# Fitting an antibody to an acidic face of acyl carrier protein

An acidic protein surface is an awkward thing to bind. Its carboxylates are well hydrated, and a binder that displaces their water has to offer something in return. This site, on an acyl carrier protein from Psychromonadaceae, spreads several glutamates over helix and loop, with a few nonpolar side chains among them.

Target sequence: MDSLELKTLILEELNNIAPEIEPHEVPDDQDMRDALELDSMDFLNLVTAVSKRTQAAIPEADYPKVLTVNGMVEYLLNVLN

Starting antibody Fv: VH: QVQLVQSGAEVKKPGSSVKVSCKASGGTSNKYIVSWVRQAPGQGLEWMGWIYVADGETNYAQKFQGRVIITADESSNTAYMELNSLKSEDTAVYYCAKMWYVIDDRTGKPIDGRLKIWGQGTMVTVSS VL: DIVLTQTPLSLPVSLGDQASISCRSSQSLLDSNGNNRLHWYLQKPGQSPKLLIYKASNLQSGVPDRFSGSGSGTDFTLKISRVEAEDLGVYFCSQINESLRATFGAGTKLELK

Predicted structure:
Amino acid sequence: MDSLELKTLILEELNNIAPEIEPHEVPDDQDMRDALELDSMDFLNLVTAVSKRTQAAIPEADYPKVLTVNGMVEYLLNVLN
Amino acid sequence: QVQLVQSGAEVKKPGSSVKVSCKASGGTSNKYIVSWVRQAPGQGLEWMGWIYVADGETNYAQKFQGRVIITADESSNTAYMELNSLKSEDTAVYYCAKMWYVIDDRTGKPIDGRLKIWGQGTMVTVSS
Amino acid sequence: DIVLTQTPLSLPVSLGDQASISCRSSQSLLDSNGNNRLHWYLQKPGQSPKLLIYKASNLQSGVPDRFSGSGSGTDFTLKISRVEAEDLGVYFCSQINESLRATFGAGTKLELK
């Protein structure tokens, strides 16, 4: 999967969690929890759904690396390639 | 929860115009696209055009060029479709639908477009 | 514009049957990312269309796994492994291009026989 495919996957799962969020308004380099007002359960559901769809493990110890869209894409590219 | 609610059924005479409304609720942004799709009785779906609500940019199907006007009131999150010079063939249910899409950062163009959320439909009957 | 041709236009079934619906495109729907821009909608009687399958093979959230989509380029298939009463209605294939312009197939009516 390339970076655009991973970003699209993340945006799809964000939309499933919070349907009011427009995908093209999600900032790439800001903490998603703050920028999108996600609570801790929303963020856990996002990481879980993304981990399941990509078949990439994201351990809780690594959550600080996946707080932004670009950070999560970079993390997944590293794990999958 | 995002919902699209359309205006009520209309009966029109040939040569007149109709304006159907589509109000979005449950969203927090005006930066989205609404498409209009119609369906004549017993027939298939026919795309008419779209509007980007934030700036009013439109794109029309060639078949409706010159007859359809799609507008939006961003302050009320409402899109409108106006069809002019009505004929009996324009008798149909008119749907609005909200587009899901992403922007490809490399090209700046939309990709992965699909119609995820649909209004309930508005029956427009054109009869003499 | 891209023309989508569905076959059959009417598909009579008994409950529990497997159903298969075809959609053929006048142009390849494969994009530069390897995704097929082909989507399937179900319109139940008296209701608005609902998205079932996006990008040829991805099930929309909440859609039962008895539905599947396959195909690439110009030839696409929707299958139902065991038809249930709630599956009856009209199935449409659709594509949306990079200008977000849409076209639809003529529809396939899945009905009891």

H: and L: mark the binder's heavy and light chains, and residues without a prefix belong to the target. Numbering is sequential along each chain. All structures and outcomes here are computed predictions, plausible but untested by experiment.

At the outset, CDR-H3 lies across Leu4, Leu11 and Pro23 and forms salt bridges to Lys7, Glu12 and Glu22. CDR-H1 meets His24 and Glu25, while the light chain approaches Glu12. This is the first working design, and each trial is made on, and compared with, the working design of the moment.

## 1. H:Thr28 to Asn

H:Thr28, in CDR-H1, has no lasting contact with the target. Once it becomes Asn, the binder is predicted to grip about as tightly as the working design. The amide only brushes Glu20, apparently too lightly to matter, so Thr stays.

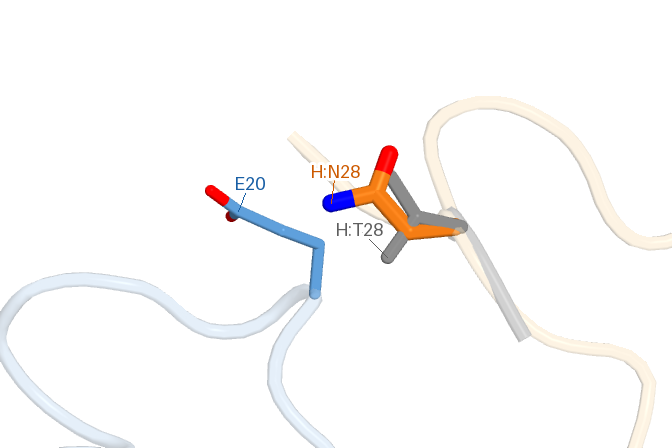
H:Thr28 to Asn beside Glu20, with the old side chain in gray, the new one in orange and target residues in blue. Throughout, dashed lines are the polar contacts of just the one model drawn; a bond that most other predictions lack is treated as absent in the text.

## 2. H:Thr28 to His and H:Asp104 to Leu

Consider His at the unengaged H:Thr28, together with Leu for H:Asp104, which rests against Leu4 from CDR-H3. Predicted affinity falls sharply, and the model cannot place the binder reliably. Leucine against leucine looks reasonable, but with no trustworthy contacts, the loss cannot be traced to either replacement.

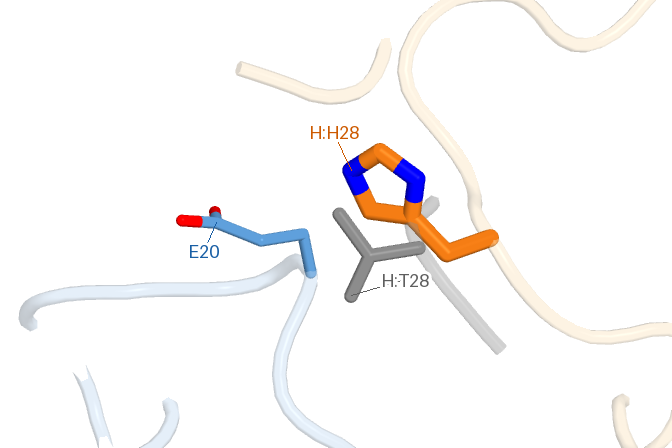
H:Thr28 to His, shown with Glu20.

## 3. H:Thr28 to Val and H:Val102 to Leu

H:Thr28 trades its hydroxyl for a methyl, while H:Val102, lying against Leu11 and Pro23 in CDR-H3, gains a carbon. The interface is likely much poorer, and no dependable pose emerges. The longer leucine may fit badly, though this pair cannot establish that. Neither replacement is kept.

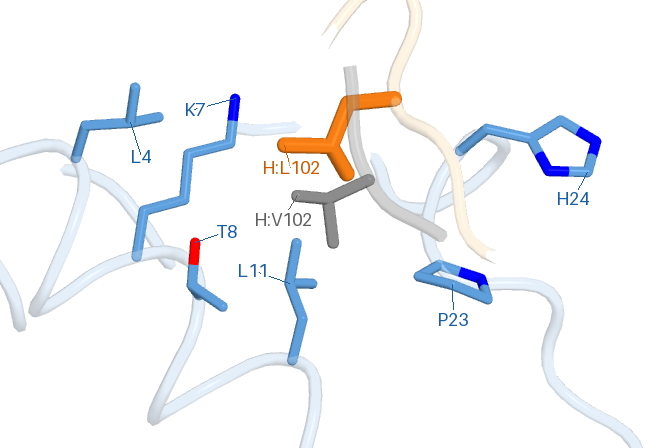
H:Val102 to Leu, shown with Leu4, Lys7, Thr8, Leu11, Pro23 and His24.

## 4. H:Val102 to Pro and L:Tyr54 to Leu

This trial alters the same valine and the framework residue L:Tyr54, which leans on Glu12. With both replacements, binding would probably be badly compromised. The binding mode becomes uncertain. Proline restricts the backbone and leucine removes an aromatic face, and either could be responsible.

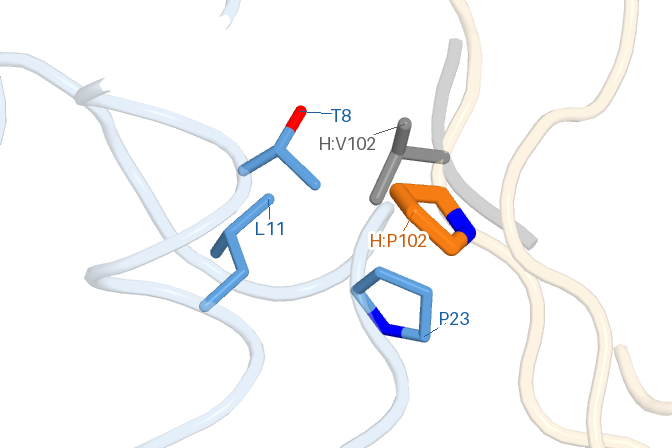
H:Val102 to Pro, shown with Thr8, Leu11 and Pro23.

## 5. H:Gly27 to Leu and H:Thr28 to Lys

In CDR-H1, H:Gly27 just grazes Glu20 and H:Thr28 holds nothing. According to the model, this pair greatly enhances binding, and it enters the working design.

H:Leu27 and H:Lys28 both settle against Glu20. The lysine also makes a backbone-to-backbone hydrogen bond with it and a salt bridge to Glu37, and H:Tyr32 comes against Glu22. Long side chains can cover a glutamate's methylenes while leaving its charge in water, which may explain the gain. The two replacements share the credit.

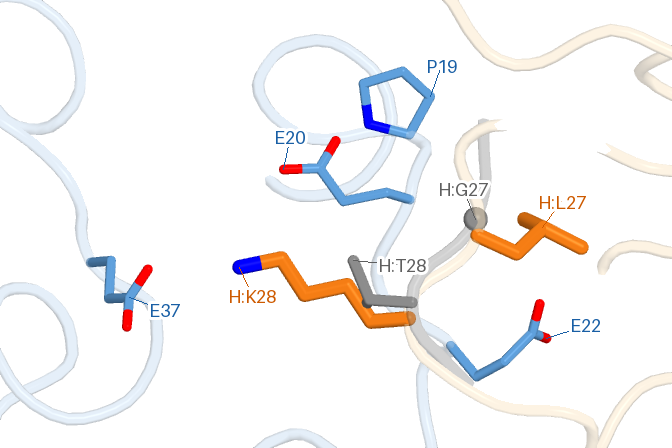
H:Gly27 to Leu and H:Thr28 to Lys, shown with Pro19, Glu20, Glu22 and Glu37.

## 6. H:Tyr101 to Arg and H:Arg114 to Lys

Both are in CDR-H3: H:Tyr101 now skims Pro23 and His24, and H:Arg114 lies along Glu12 and pairs with its charge. The probable result is impaired binding.

The binder adopts a different pose, with H:Arg101 reaching Glu37 and the Asp34 backbone, and H:Lys114 pairing with Glu25. With so many carboxylates available, new salt bridges may simply reflect a shifted, less favorable fit. The working design stands.

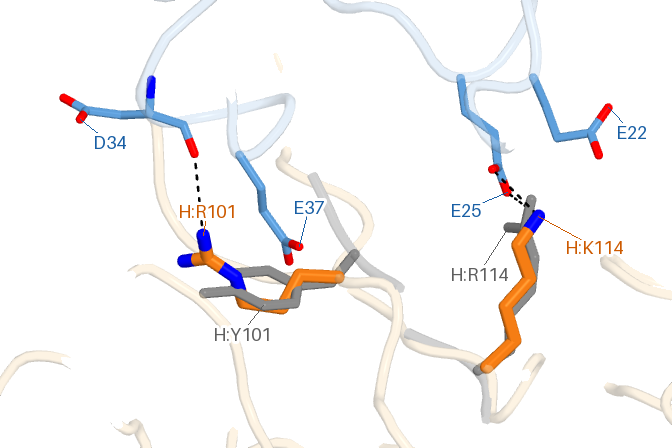
H:Tyr101 to Arg and H:Arg114 to Lys, with the old binder laid onto the new pose near Glu22, Glu25, Asp34 and Glu37.

## 7. L:Lys55 to His

L:Lys55, in CDR-L2, forms a salt bridge with Glu12. Once His takes its place, the binder is expected to hold more loosely. The histidine hardly reaches Glu12, and L:Gln60 loses its hydrogen bond to Asn16, although H:Trp100 gains contact with Thr8. Shorter and mostly neutral, His is probably a poor substitute for this charge partner, so Lys stays.

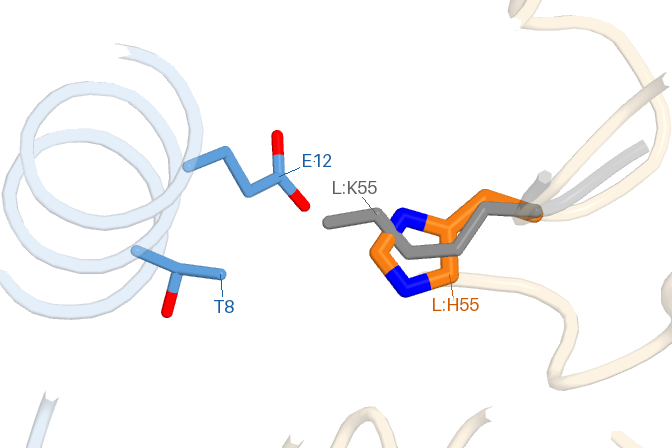
L:Lys55 to His, shown with Thr8 and Glu12.

## 8. H:Tyr32 to His and H:Val102 to His

Take His at both H:Tyr32, which meets Glu22 from CDR-H1, and H:Val102, now against Thr8 and Pro23. Modelled affinity drops steeply, and the complex has no well-defined arrangement. A polar ring may be unwelcome in the valine's largely nonpolar niche, but the two effects cannot be separated.

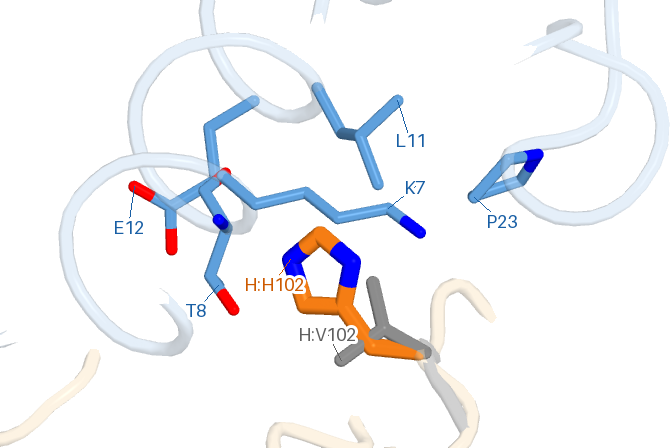
H:Val102 to His, with the variant laid onto the earlier design's pose near Lys7, Thr8, Leu11, Glu12 and Pro23.

## 9. H:Val102 to Leu

Here Leu is the only replacement, at the valine touching Thr8 and Pro23. The interface is likely worse than the working design's.

Leucine keeps both contacts and adds Leu11, and H:Tyr101 gains a hydrogen bond to His24. However, H:Ile111 leaves Leu4 and H:Arg114 no longer lies snugly along Glu12. Its different shape seems to unsettle the rest of CDR-H3, and Val is retained.

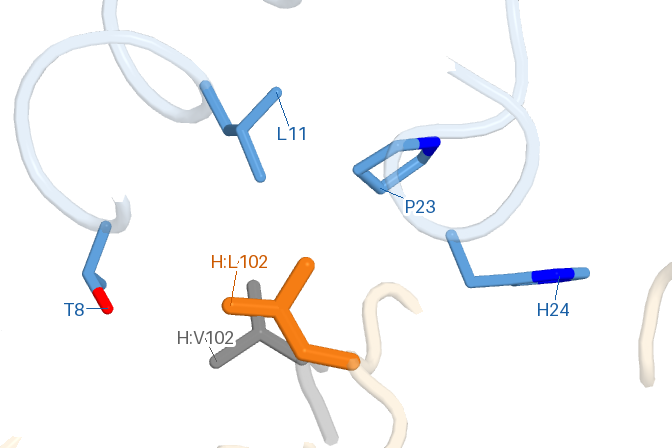
H:Val102 to Leu, shown with Thr8, Leu11, Pro23 and His24.

## 10. H:Tyr32 to Gly

If the H:Tyr32 ring were removed from Glu22, binding would probably be weakened. Glycine keeps only glancing contact with Glu22 and His24. H:Lys31 loses its backbone hydrogen bond to His24, H:Val102 shifts from Pro23 to Leu11, and H:Arg114 loosens against Glu12. The tyrosine appears to brace its neighbors as well as touch the target, and it stays.

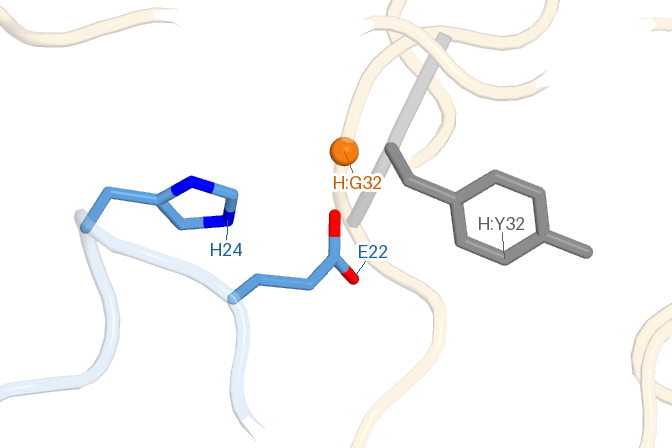
H:Tyr32 to Gly, shown with Glu22 and His24.

## 11. H:Trp100 to Phe

H:Trp100 sits in CDR-H3 among Leu11, Glu12, Asn15 and Pro23. The model suggests that Phe enhances binding, and the replacement joins the working design.

The smaller ring keeps Glu12, Asn15 and Pro23 but gives up Leu11, which H:Val102 takes over as it leaves Pro23. H:Tyr101 gains a hydrogen bond to His24. Phe probably preserves a useful aromatic surface while letting the loop seat more comfortably.

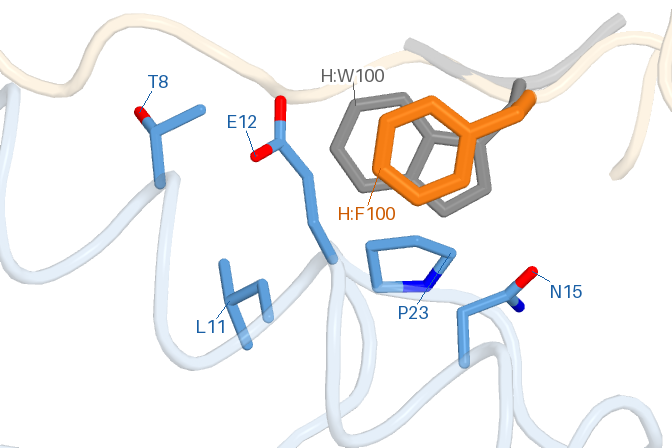
H:Trp100 to Phe, shown with Thr8, Leu11, Glu12, Asn15 and Pro23.

## 12. H:Phe100 to Leu and L:Tyr54 to His

H:Phe100 spans Glu12, Asn15 and Pro23, while L:Tyr54 rests on Glu12 and hydrogen-bonds to Arg53. Replacing both probably causes a severe impairment, and neither change is kept.

H:Leu100 retains only Asn15. L:His54 stays against Glu12 and hydrogen-bonds to it, but lets go of Arg53. Despite new contacts with Leu4, Thr8 and His24, the hold of H:Leu27 and the H:Lys28 backbone on Glu20 is lost. The binder seems to shift, through either replacement or both.

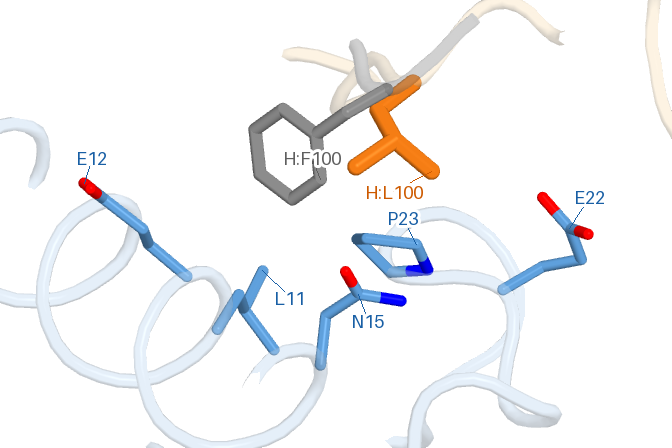
H:Phe100 to Leu, shown with Leu11, Glu12, Asn15, Glu22 and Pro23.

## 13. H:Gly26 to Ser and H:Val102 to Ile

H:Gly26 lies at the fringe of Glu20 in CDR-H1, and H:Val102 now touches Thr8 and Leu11. With Ser and Ile in place, the predicted grip is about as tight as before, so the working design is unchanged.

Serine remains marginal. Isoleucine meets Leu11 and Pro23, and the H:Tyr101 hydrogen bond to His24 disappears. Ile shares valine's branching at the beta carbon, which may be why it seems tolerated where Leu is not.

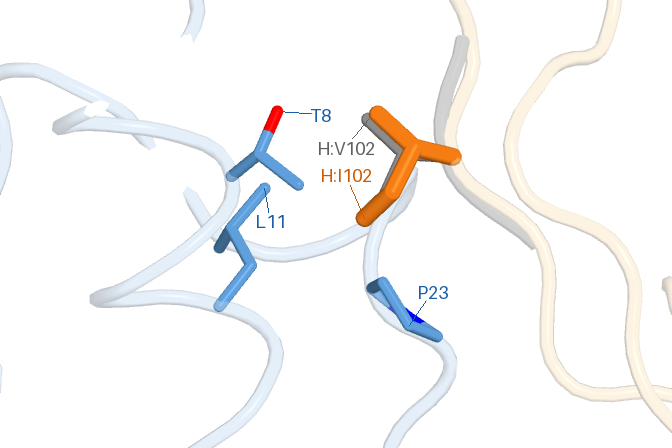
H:Val102 to Ile, shown with Thr8, Leu11 and Pro23.

## 14. H:Leu27 to Gly and H:Arg114 to Tyr

Consider returning H:Leu27, which covers Glu20, to Gly while putting Tyr in place of H:Arg114, a charge partner of Glu12. Computed affinity is greatly lowered.

Both new residues scarcely meet those glutamates, and H:Tyr101 loses its hydrogen bond to His24. Contacts gained at Thr8, Leu11 and Asn15 apparently do not compensate. Either replacement could account for the loss, and both are dropped.

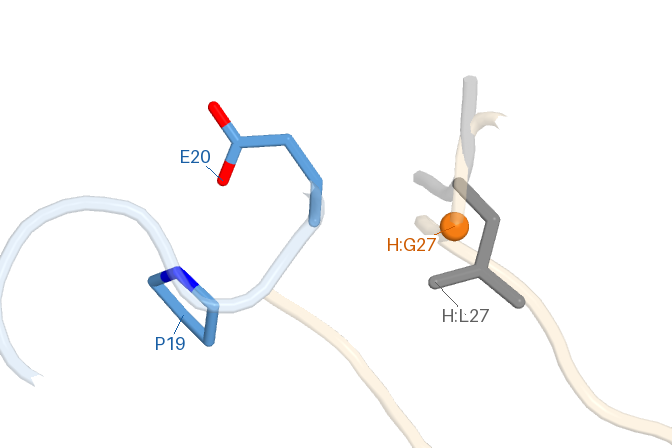
H:Leu27 to Gly, shown with Pro19 and Glu20.

## 15. H:Phe100 to Ser and H:Arg106 to Phe

These replacements alter the ring against Glu12, Asn15 and Pro23, and a CDR-H3 arginine that only grazes Leu4. The interface is likely far worse, with no convincing placement of the binder. Emptying the ring's central space is a plausible cause, though a contribution from H:Phe106 cannot be excluded.

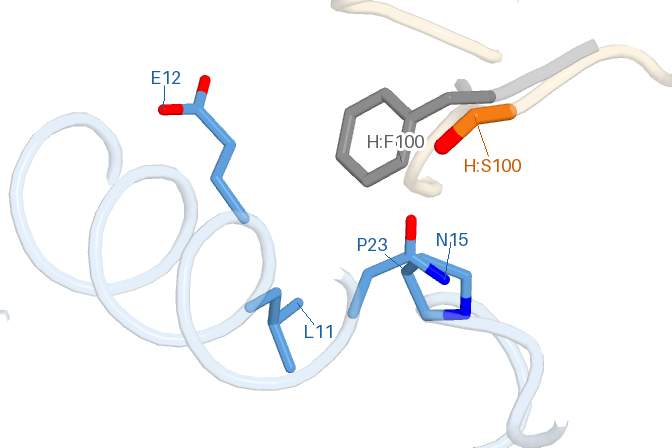
H:Phe100 to Ser, shown with Leu11, Glu12, Asn15 and Pro23.

## 16. H:Ser29 to Arg

H:Ser29, in CDR-H1, hydrogen-bonds to Glu25. If it were Arg, binding would probably suffer badly.

Arginine lies against Glu25 without forming a salt bridge. Next door, H:Lys28 loses both its backbone hydrogen bond and its close fit with Glu20, and H:Tyr101 loses its bond to His24. The position seems to need a short hydrogen-bonding group more than an opposite charge, so Ser remains.

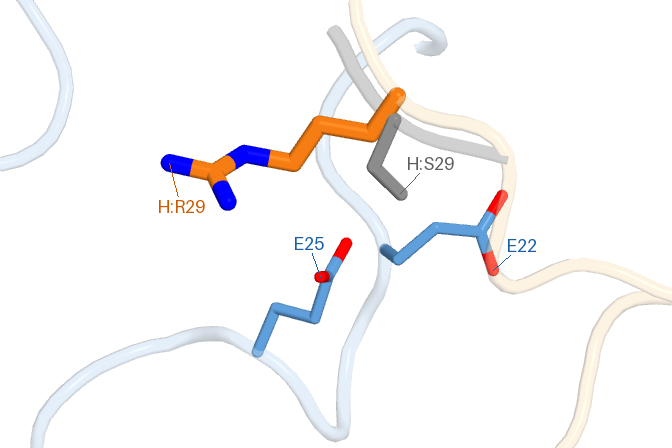
H:Ser29 to Arg, shown with Glu22 and Glu25.

## 17. H:Val102 to Ser

Serine replaces the valine against Thr8 and Leu11. By the model's account, this greatly diminishes binding. Ser makes only faint contact with Thr8, Leu11 and Pro23, and H:Ile103 comes off His24, although L:Tyr54 gains a hydrogen bond to Glu12. A small hydroxyl-bearing side chain probably leaves this niche underfilled. Val is kept.

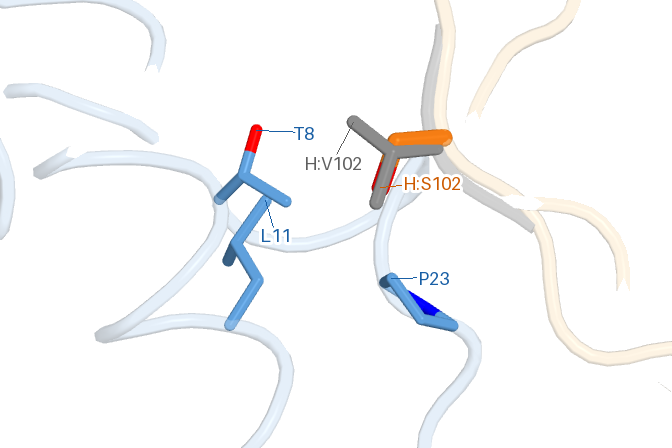
H:Val102 to Ser, shown with Thr8, Leu11 and Pro23.

## 18. H:Arg106 to Asp and H:Arg114 to Tyr

H:Arg106 is at the edge of Leu4, and H:Arg114 is paired with Glu12. Replacing them probably makes little difference, and the working design stands.

H:Asp106 has no persistent contact, and H:Tyr114 only brushes Glu12. Meanwhile H:Phe100 gains Leu11, and H:Asp112 no longer crowds the like charge of Glu12, which may offset the lost salt bridge. Since Tyr is tolerated here, suspicion in trial 14 falls on the removal of H:Leu27, although the second replacement differs between the two trials.

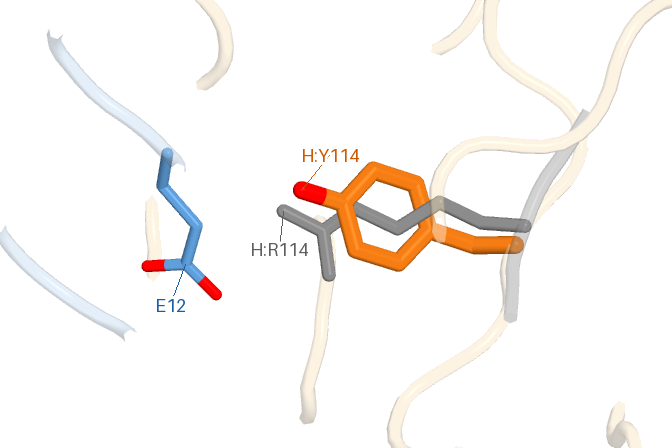
H:Arg114 to Tyr, shown with Glu12.

## What this target wants from a binder

The best design overall comes from trial 11. It carries H:Gly27 to Leu, H:Thr28 to Lys and H:Trp100 to Phe, and is predicted to bind far better than the starting antibody, with a confidently modelled interface.

Final sequences: VH: QVQLVQSGAEVKKPGSSVKVSCKASGLKSNKYIVSWVRQAPGQGLEWMGWIYVADGETNYAQKFQGRVIITADESSNTAYMELNSLKSEDTAVYYCAKMFYVIDDRTGKPIDGRLKIWGQGTMVTVSS VL: DIVLTQTPLSLPVSLGDQASISCRSSQSLLDSNGNNRLHWYLQKPGQSPKLLIYKASNLQSGVPDRFSGSGSGTDFTLKISRVEAEDLGVYFCSQINESLRATFGAGTKLELK

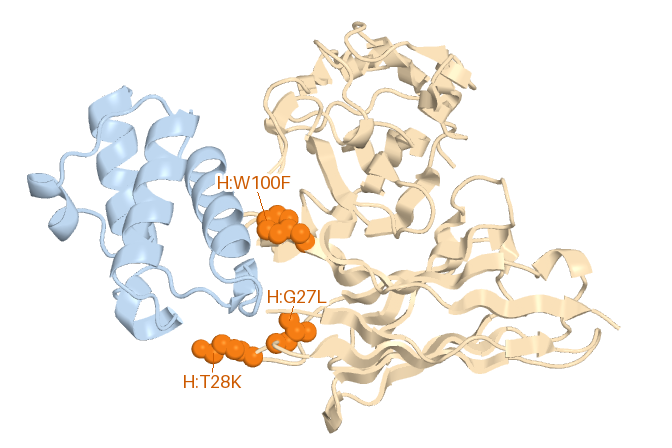
The final complex, with the target in pale blue, the binder in pale orange and side chains that differ from the start as orange spheres.

Along the stretch from Glu20 to Glu25, the predictions favor close fit and hydrogen bonding from CDR-H1. That means the long H:Leu27 and H:Lys28 together at Glu20, the short H:Ser29 at Glu25 and the H:Tyr32 ring at Glu22. The lysine's salt bridge to Glu37 is absent from the final model, so its direct hold on Glu20 seems the more durable feature.

At the center, they favor a medium-sized aromatic, H:Phe100, over Glu12, Asn15 and Pro23, and a beta-branched hydrophobe, H:Val102 or possibly Ile, beside Leu11. Among the charges, L:Lys55 is worth preserving opposite Glu12, while H:Arg114 looks more negotiable. The salt bridges from H:Lys98 to Glu22 and H:Asp105 to Lys7 are present in both the starting and final models, but neither is tested.

The predictions argue against Leu or Ser for H:Val102, against stripping H:Tyr32 of its ring, and against a bulky Arg for H:Ser29. Even on this acidic face, added positive charge appears useful only where it fits without disturbing the neighboring contacts.